User: The target is LuxT, a protein from the Vibrio harveyi group, and the binder is a nanobody. Where do they meet?

Target sequence: SNADGRIFKMFIEHLEFEKGLDAFSQSWIKALEDSEFLAILRLLFHHIVTSESAHEFAANGIDRLYKMVESQFGSGGDKELEWLIGRSLIQMSK

Starting nanobody: EVQLVESGGGVVQPGGSLRLSCVASRIIDDLFFMAWYRQTPGNQRDWLATIKGRDKTSYADSVKGRFTVSRDNAKNTVYLQMNSLRPEDTALYYCRDIFDDYWGQGTLVTVSS

Folding the sequences together gives this model.
Amino acid sequence: SNADGRIFKMFIEHLEFEKGLDAFSQSWIKALEDSEFLAILRLLFHHIVTSESAHEFAANGIDRLYKMVESQFGSGGDKELEWLIGRSLIQMSK
Amino acid sequence: EVQLVESGGGVVQPGGSLRLSCVASRIIDDLFFMAWYRQTPGNQRDWLATIKGRDKTSYADSVKGRFTVSRDNAKNTVYLQMNSLRPEDTALYYCRDIFDDYWGQGTLVTVSS
């Protein structure tokens, strides 16, 4: 929907893809200090674990993010994204 | 599929100006996240400028103050205004849609006396 597309754009706006993998990773780490980015990320994680239509939207968002990272940075990007997600989840557990 | 087509390249003397255009074959996410790069033979593509969101722009140090990125959503076009051109700006210039990782074919800029 329009709301889902807008939320994805708001999320992506915090991140830098154009300057290489290191810049992408640093932009994500910086974004973890931003309340908007954190709120979207919490929503994403919550919806992934449910079996409703919100799960589908969250899974599609994750899939698109993974494709962007893989396309732009290759397999090194995949590993970095998985690490950033894990780090984000650990930060949120505190 | 989406095609990005750059134009506006050519031969210009040092100190001159050129405006490059990048036209998308159809509307793509309101050109939400677009960037310009350049490449010289034997080298990687270098990032130059980004335009994302409504009006957030950023520039590489080598072009800051000389180049300006902008877009016109009504024309489905992104522009790169290049001023105070130098011989080292000679390169093949590409635009890129960051969301879907589409690249244009490039337009050649030659700065020479």

Expert: The LuxT site includes helical residues from Phe8 to Glu13, a loop from Leu15 to Lys19, and helical residues from Arg64 to Gln72. Every structure and binding change here is computed, not measured. Numbering runs sequentially along each chain, without an antibody scheme. Mutations are always in the nanobody, and each mutant is built on and compared with the incumbent, the best design so far.

User: Does p.Phe33Val with p.Ile98Met disrupt association with LuxT?

Expert: Yes, predicted association is severely disrupted. In the starting nanobody, Phe33 in CDR1 and Ile98 in CDR3 both rest against target Phe17 and Glu18. The mutant cannot be placed reliably, so its contacts are unknown. Losing the aromatic ring may leave a gap, but the effects of the mutations cannot be separated.

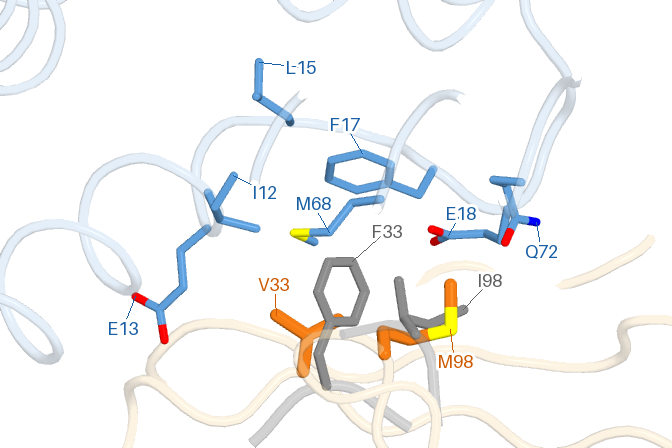
The p.Phe33Val and p.Ile98Met mutations near target Ile12, Phe17, Glu18 and Gln72, with old side chains gray, new ones orange and target residues blue. Only one of the repeated predictions is pictured each time, with dashes for its possible hydrogen bonds; the text goes by what most predictions agree on, which may be fewer bonds.

User: Any binding penalty from p.Ile98Lys?

Expert: None; it's a predicted bonus, and this mutant becomes the incumbent. Isoleucine offers target Glu18 only a nonpolar surface, whereas lysine forms a salt bridge with it and hydrogen-bonds to target Gln72. Pairing that negative charge plausibly explains the gain. Nearby, binder Phe33 trades its contact with target Ile12 for one with Met68.

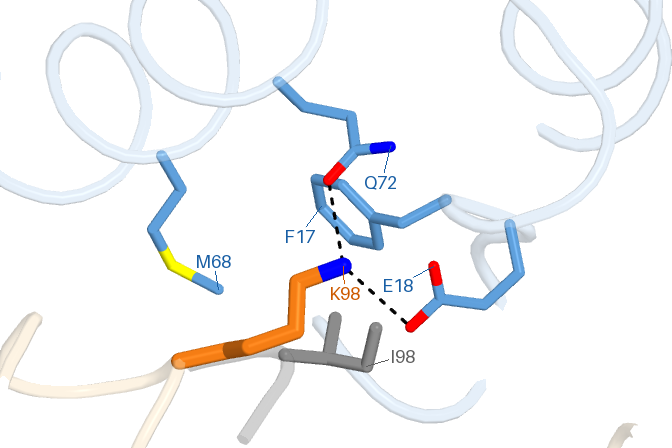
The p.Ile98Lys mutation with target Phe17, Glu18, Met68 and Gln72.

User: True or false: relative to the incumbent, p.Thr50Lys would favor binding.

Expert: False; it is predicted to disfavor binding strongly. Binder Thr50 in CDR2 sits against target Glu18 and hydrogen-bonds to it, and no dependable arrangement emerges with lysine. Although the charges are complementary, a long side chain may not fit where the compact threonine does.

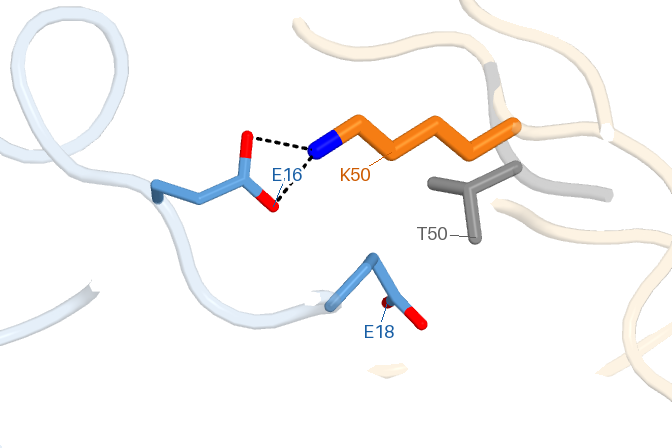
The p.Thr50Lys mutation beside target Glu16 and Glu18.

User: Is p.Phe32Ile an upgrade?

Expert: No, a predicted downgrade. Binder Phe32 in CDR1 lies against target Lys9 and Ile12, while isoleucine meets Phe8 and Lys9. Among other shifts, target Lys9 loses its salt bridge to binder Asp29 and its packing with binder Phe99. The flat ring may support that neighborhood better than a branched side chain does.

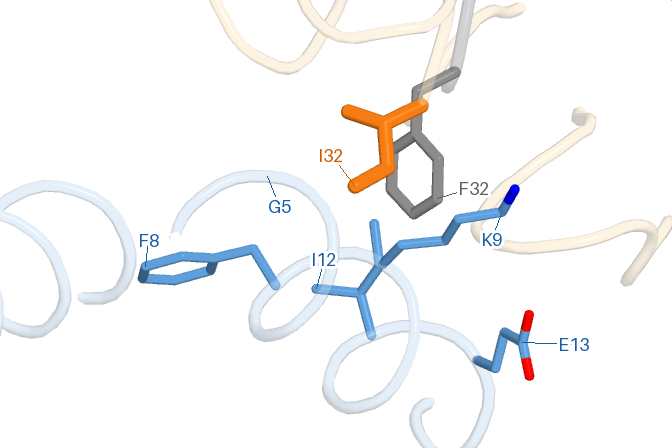
The p.Phe32Ile mutation among target Phe8, Lys9 and Ile12.

User: I'm deciding whether to order the mutant with p.Asp29Gln and p.Arg96Ser. Does it bind better or worse than the incumbent?

Expert: Much worse; predicted binding drops sharply. Binder Asp29 in CDR1 forms a salt bridge with target Lys9, and Arg96 in CDR3 hydrogen-bonds to target Ser71. The mutant's placement is uncertain. Glutamine lacks the charge and serine lacks the reach, so either or both could be responsible.

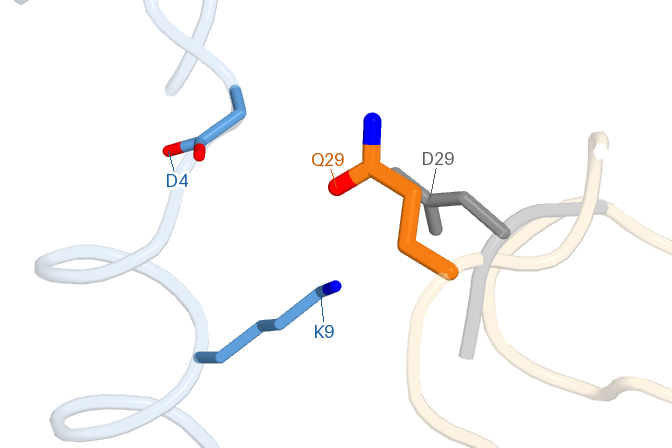
The p.Asp29Gln mutation near target Asp4 and Lys9.

User: Does p.Phe99Tyr with p.Asp100Arg disrupt association?

Expert: No, modelled association is essentially unaffected, and the incumbent stays. In CDR3, Tyr99 keeps the ring's contacts with target Phe8, Lys9 and Arg64 and adds Met68. Binder Arg100 gives up a salt bridge to target Arg64 and brings positive charge near target Lys9, which loses its bridge to binder Asp29. Gains and losses may cancel.

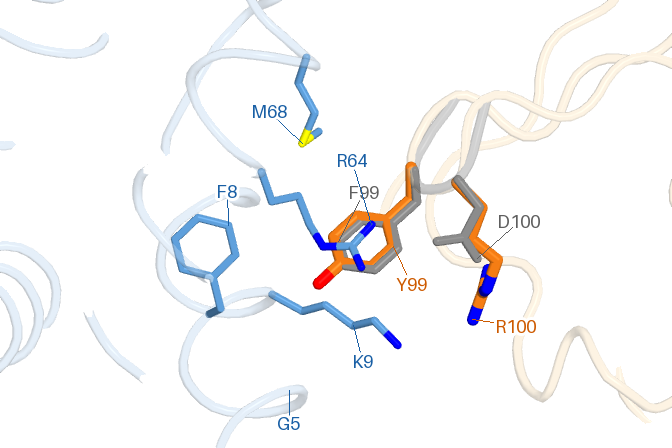
The p.Phe99Tyr and p.Asp100Arg mutations with target Phe8, Lys9, Arg64 and Met68.

User: Any binding penalty from p.Thr50Arg?

Expert: Yes, a large predicted penalty. The hydroxyl that hydrogen-bonds to target Glu18 is gone, and no trustworthy complex results. Lysine and arginine fare alike here, suggesting that the position has little room for a long, positive side chain.

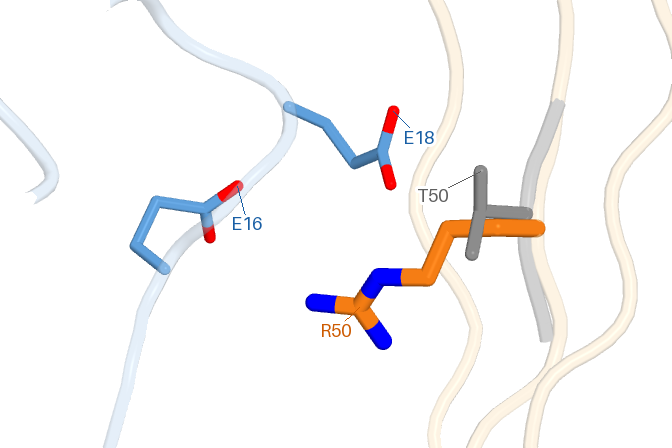
The p.Thr50Arg mutation beside target Glu16 and Glu18.

User: True or false: p.Asp101Glu would favor binding over the incumbent.

Expert: False; it is expected to disfavor binding. Either acid at this CDR3 position only grazes target Ser71. Elsewhere, a backbone hydrogen bond from binder Tyr59 to target Lys19 disappears, but the contacts don't clearly explain the decline.

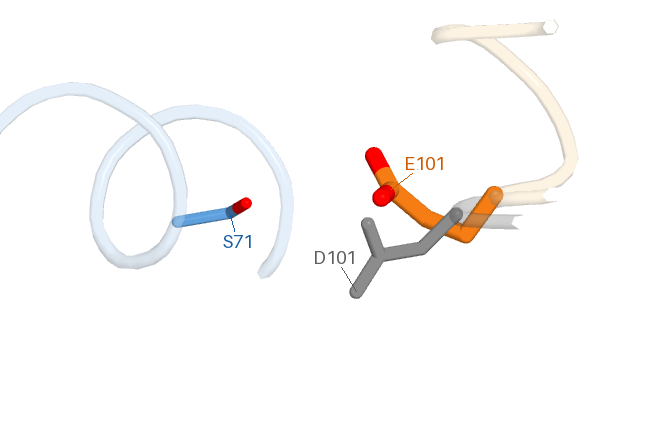
The p.Asp101Glu mutation next to target Ser71.

User: Is p.Asp30Asn with p.Gly53Ala an upgrade?

Expert: No, a steep downgrade in the prediction, with no settled binding geometry. Binder Asp30 in CDR1 forms a salt bridge with target Lys9, which neutral asparagine cannot do. Gly53 in CDR2 just brushes target Glu13, but alanine could restrict the loop's shape. Neither mutation can be blamed individually.

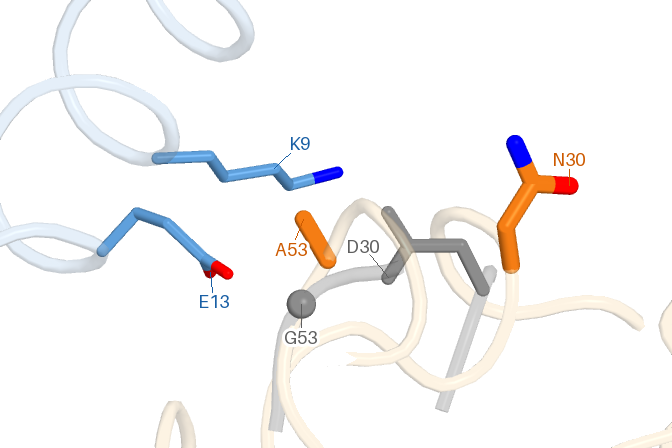
The p.Asp30Asn and p.Gly53Ala mutations near target Lys9 and Glu13.

User: I'm considering ordering p.Gly53Arg. Does it bind better or worse than the incumbent?

Expert: Far worse; computed binding falls steeply. Arginine might seem a good partner for target Glu13, which the glycine skims, but the mutant finds no convincing position on LuxT. Both mutants that replace this glycine fare badly, so CDR2 may need its small size or backbone freedom.

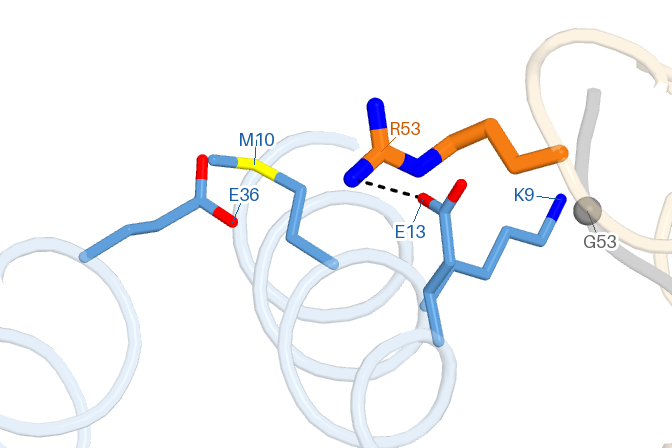
The p.Gly53Arg mutation with target Lys9, Met10, Glu13 and Glu36.

User: Does p.Arg54His disrupt association?

Expert: No, predicted association is about the same, so the incumbent stays. This CDR2 residue hydrogen-bonds to target Glu13 through its own backbone both before and after, which probably explains why the side chain matters little.

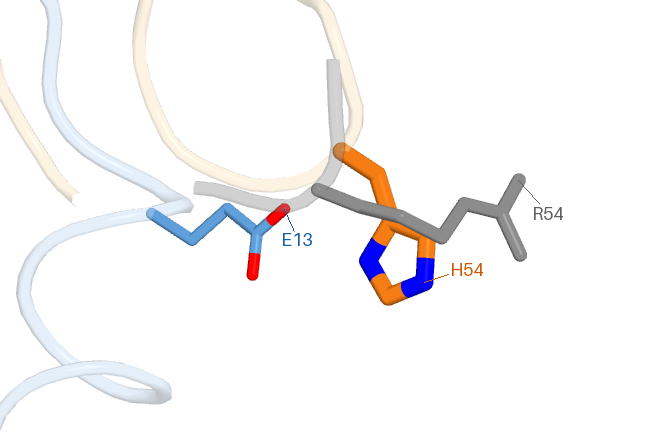
The p.Arg54His mutation beside target Glu13.

User: Any binding penalty from p.Lys56Tyr?

Expert: None; it's a computed bonus, and it joins p.Ile98Lys in the incumbent. Lys56 in CDR2 forms a salt bridge with target Glu16, whereas tyrosine both hydrogen-bonds to that residue and lies against it. A broad ring with a polar tip may suit this loop better than charge does, even though binder Tyr59 loses its backbone bond to target Lys19.

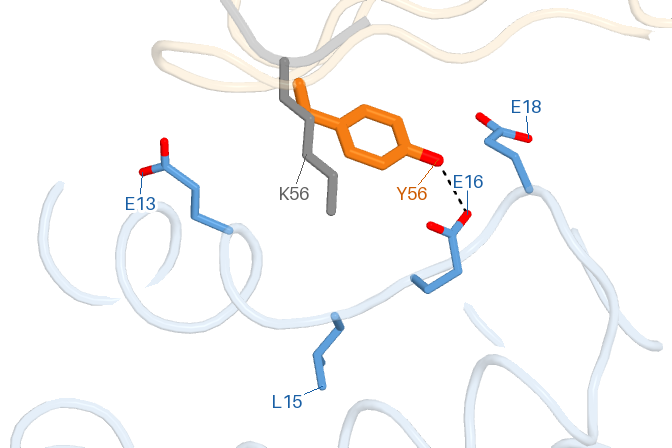
The p.Lys56Tyr mutation with target Glu13, Leu15, Glu16 and Glu18.

User: True or false: relative to this incumbent, p.Phe33Ile would favor binding.

Expert: False; it would heavily disfavor binding in the model. Binder Phe33 nestles against target Phe17 and Met68, and the isoleucine mutant has no reliable placement. Isoleucine is also hydrophobic, so the ring's size and shape probably matter, consistent with the earlier mutant carrying valine here.

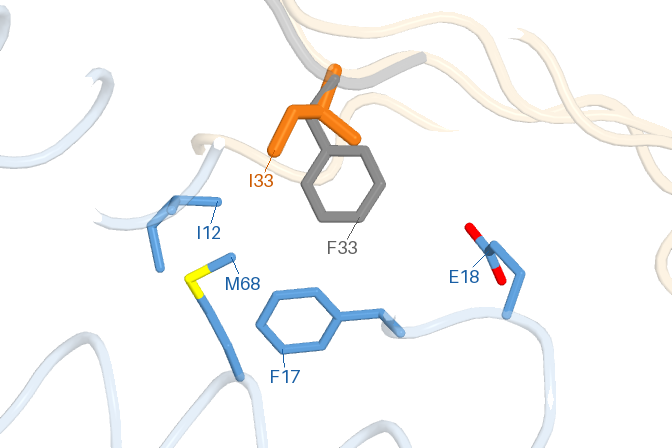
The p.Phe33Ile mutant laid onto the earlier design's pose, near target Ile12, Phe17, Glu18 and Met68.

User: Is p.Arg54Pro with p.Phe99Val an upgrade?

Expert: No, more of a predicted sidegrade, and it isn't carried forward. Proline loses the backbone hydrogen bond to target Glu13. Binder Phe99 packs against target Phe8, Lys9 and Arg64, with a backbone bond to the last, whereas valine makes only glancing contacts there. The thinner contacts don't explain why predicted binding holds.

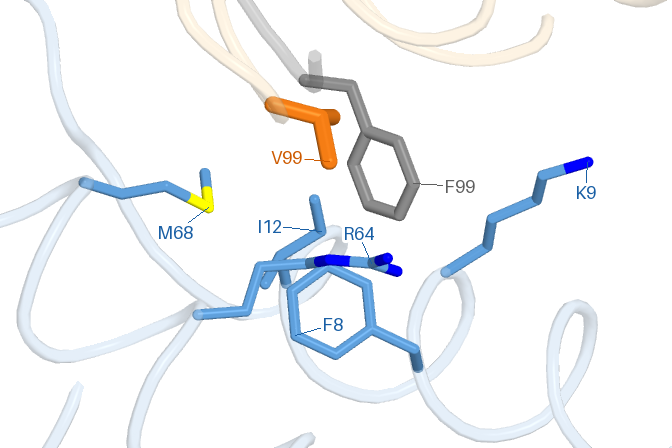
The p.Phe99Val mutation among target Phe8, Lys9, Ile12, Arg64 and Met68.

User: Suppose I order p.Tyr56His with p.Phe99Val. Does that bind better or worse than the incumbent?

Expert: Much worse; expected binding drops a long way. Histidine loses tyrosine's hold on target Glu16 and finds no lasting partner, while valine scarcely reaches target Arg64. Since valine is tolerated alongside p.Arg54Pro, suspicion falls on losing binder Tyr56, though no mutant isolates that change.

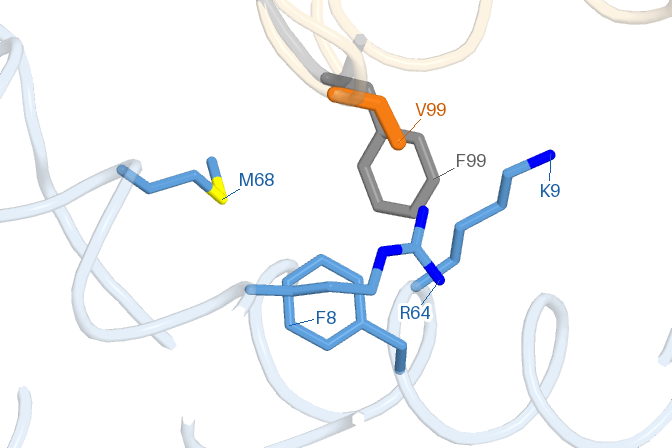
The p.Phe99Val mutation with target Phe8, Lys9, Arg64 and Met68.

User: Does p.Ser58Glu with p.Asp100Tyr disrupt association?

Expert: No, predicted association is promoted, and both mutations enter the incumbent. In CDR2, Ser58 hardly meets target Glu18 and Lys19, whereas glutamate rests against Lys19. In CDR3, Tyr100 replaces a salt bridge to target Arg64 with packing against it, and binder Asp30 gains packing with target Lys9. Broader surface contact may be the benefit, but neither mutation can take sole credit.

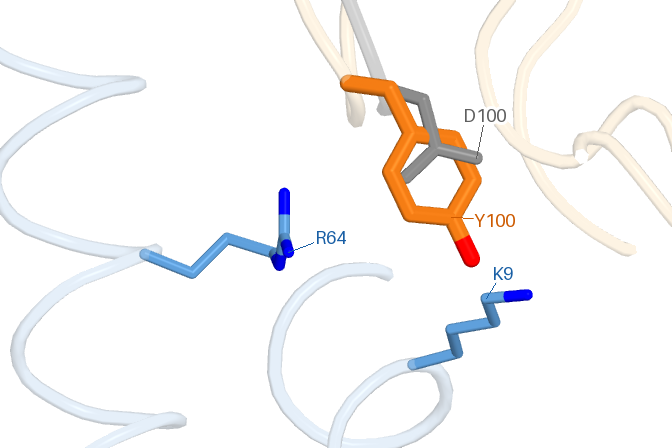
The p.Asp100Tyr mutation near target Lys9 and Arg64.

User: Which design is best overall?

Expert: The nanobody carrying p.Lys56Tyr, p.Ser58Glu, p.Ile98Lys and p.Asp100Tyr. It is predicted to bind far better than the starting design, with moderate confidence in its modelled interface.

Final sequence: EVQLVESGGGVVQPGGSLRLSCVASRIIDDLFFMAWYRQTPGNQRDWLATIKGRDYTEYADSVKGRFTVSRDNAKNTVYLQMNSLRPEDTALYYCRDKFYDYWGQGTLVTVSS

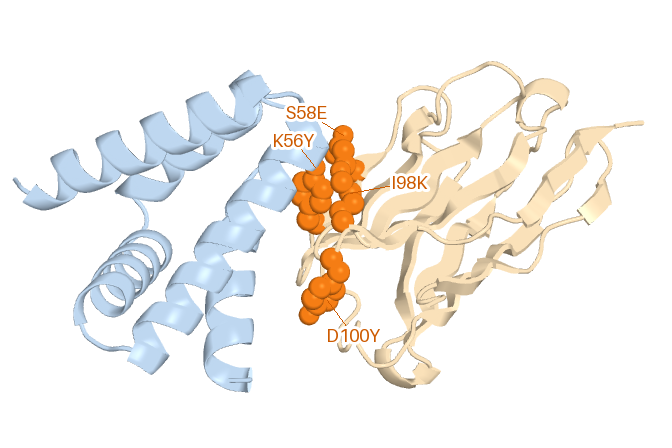
The whole final complex, with LuxT pale blue, the nanobody pale orange and side chains that differ from the start as orange spheres.

User: What does this target want from a binder?

Expert: The predictions favor aromatic packing combined with well-placed polar partners. In CDR1, they favor phenylalanine at 33 against target Phe17 and Met68, and at 32 against target Lys9 and Ile12. Binder Asp29 and Asp30 pair with target Lys9 and look worth keeping, although that evidence comes from double mutants.

Around target Glu18, the predictions prefer a compact threonine at binder position 50 and a lysine reaching in from 98. Tyrosine at binder 56 suits target Glu16, and binder Glu58 and Tyr100 are favored as a pair, meeting target Lys19 and Arg64 respectively. Binder positions 54 and 99 appear more forgiving, though the evidence at 99 depends on the accompanying mutation.

The predictions argue against swapping the CDR1 rings for branched side chains, lengthening binder Asp101, or putting long, positive side chains at binder 50 or 53. A nearby acid on the target seems to reward a positive charge only where the side chain also fits.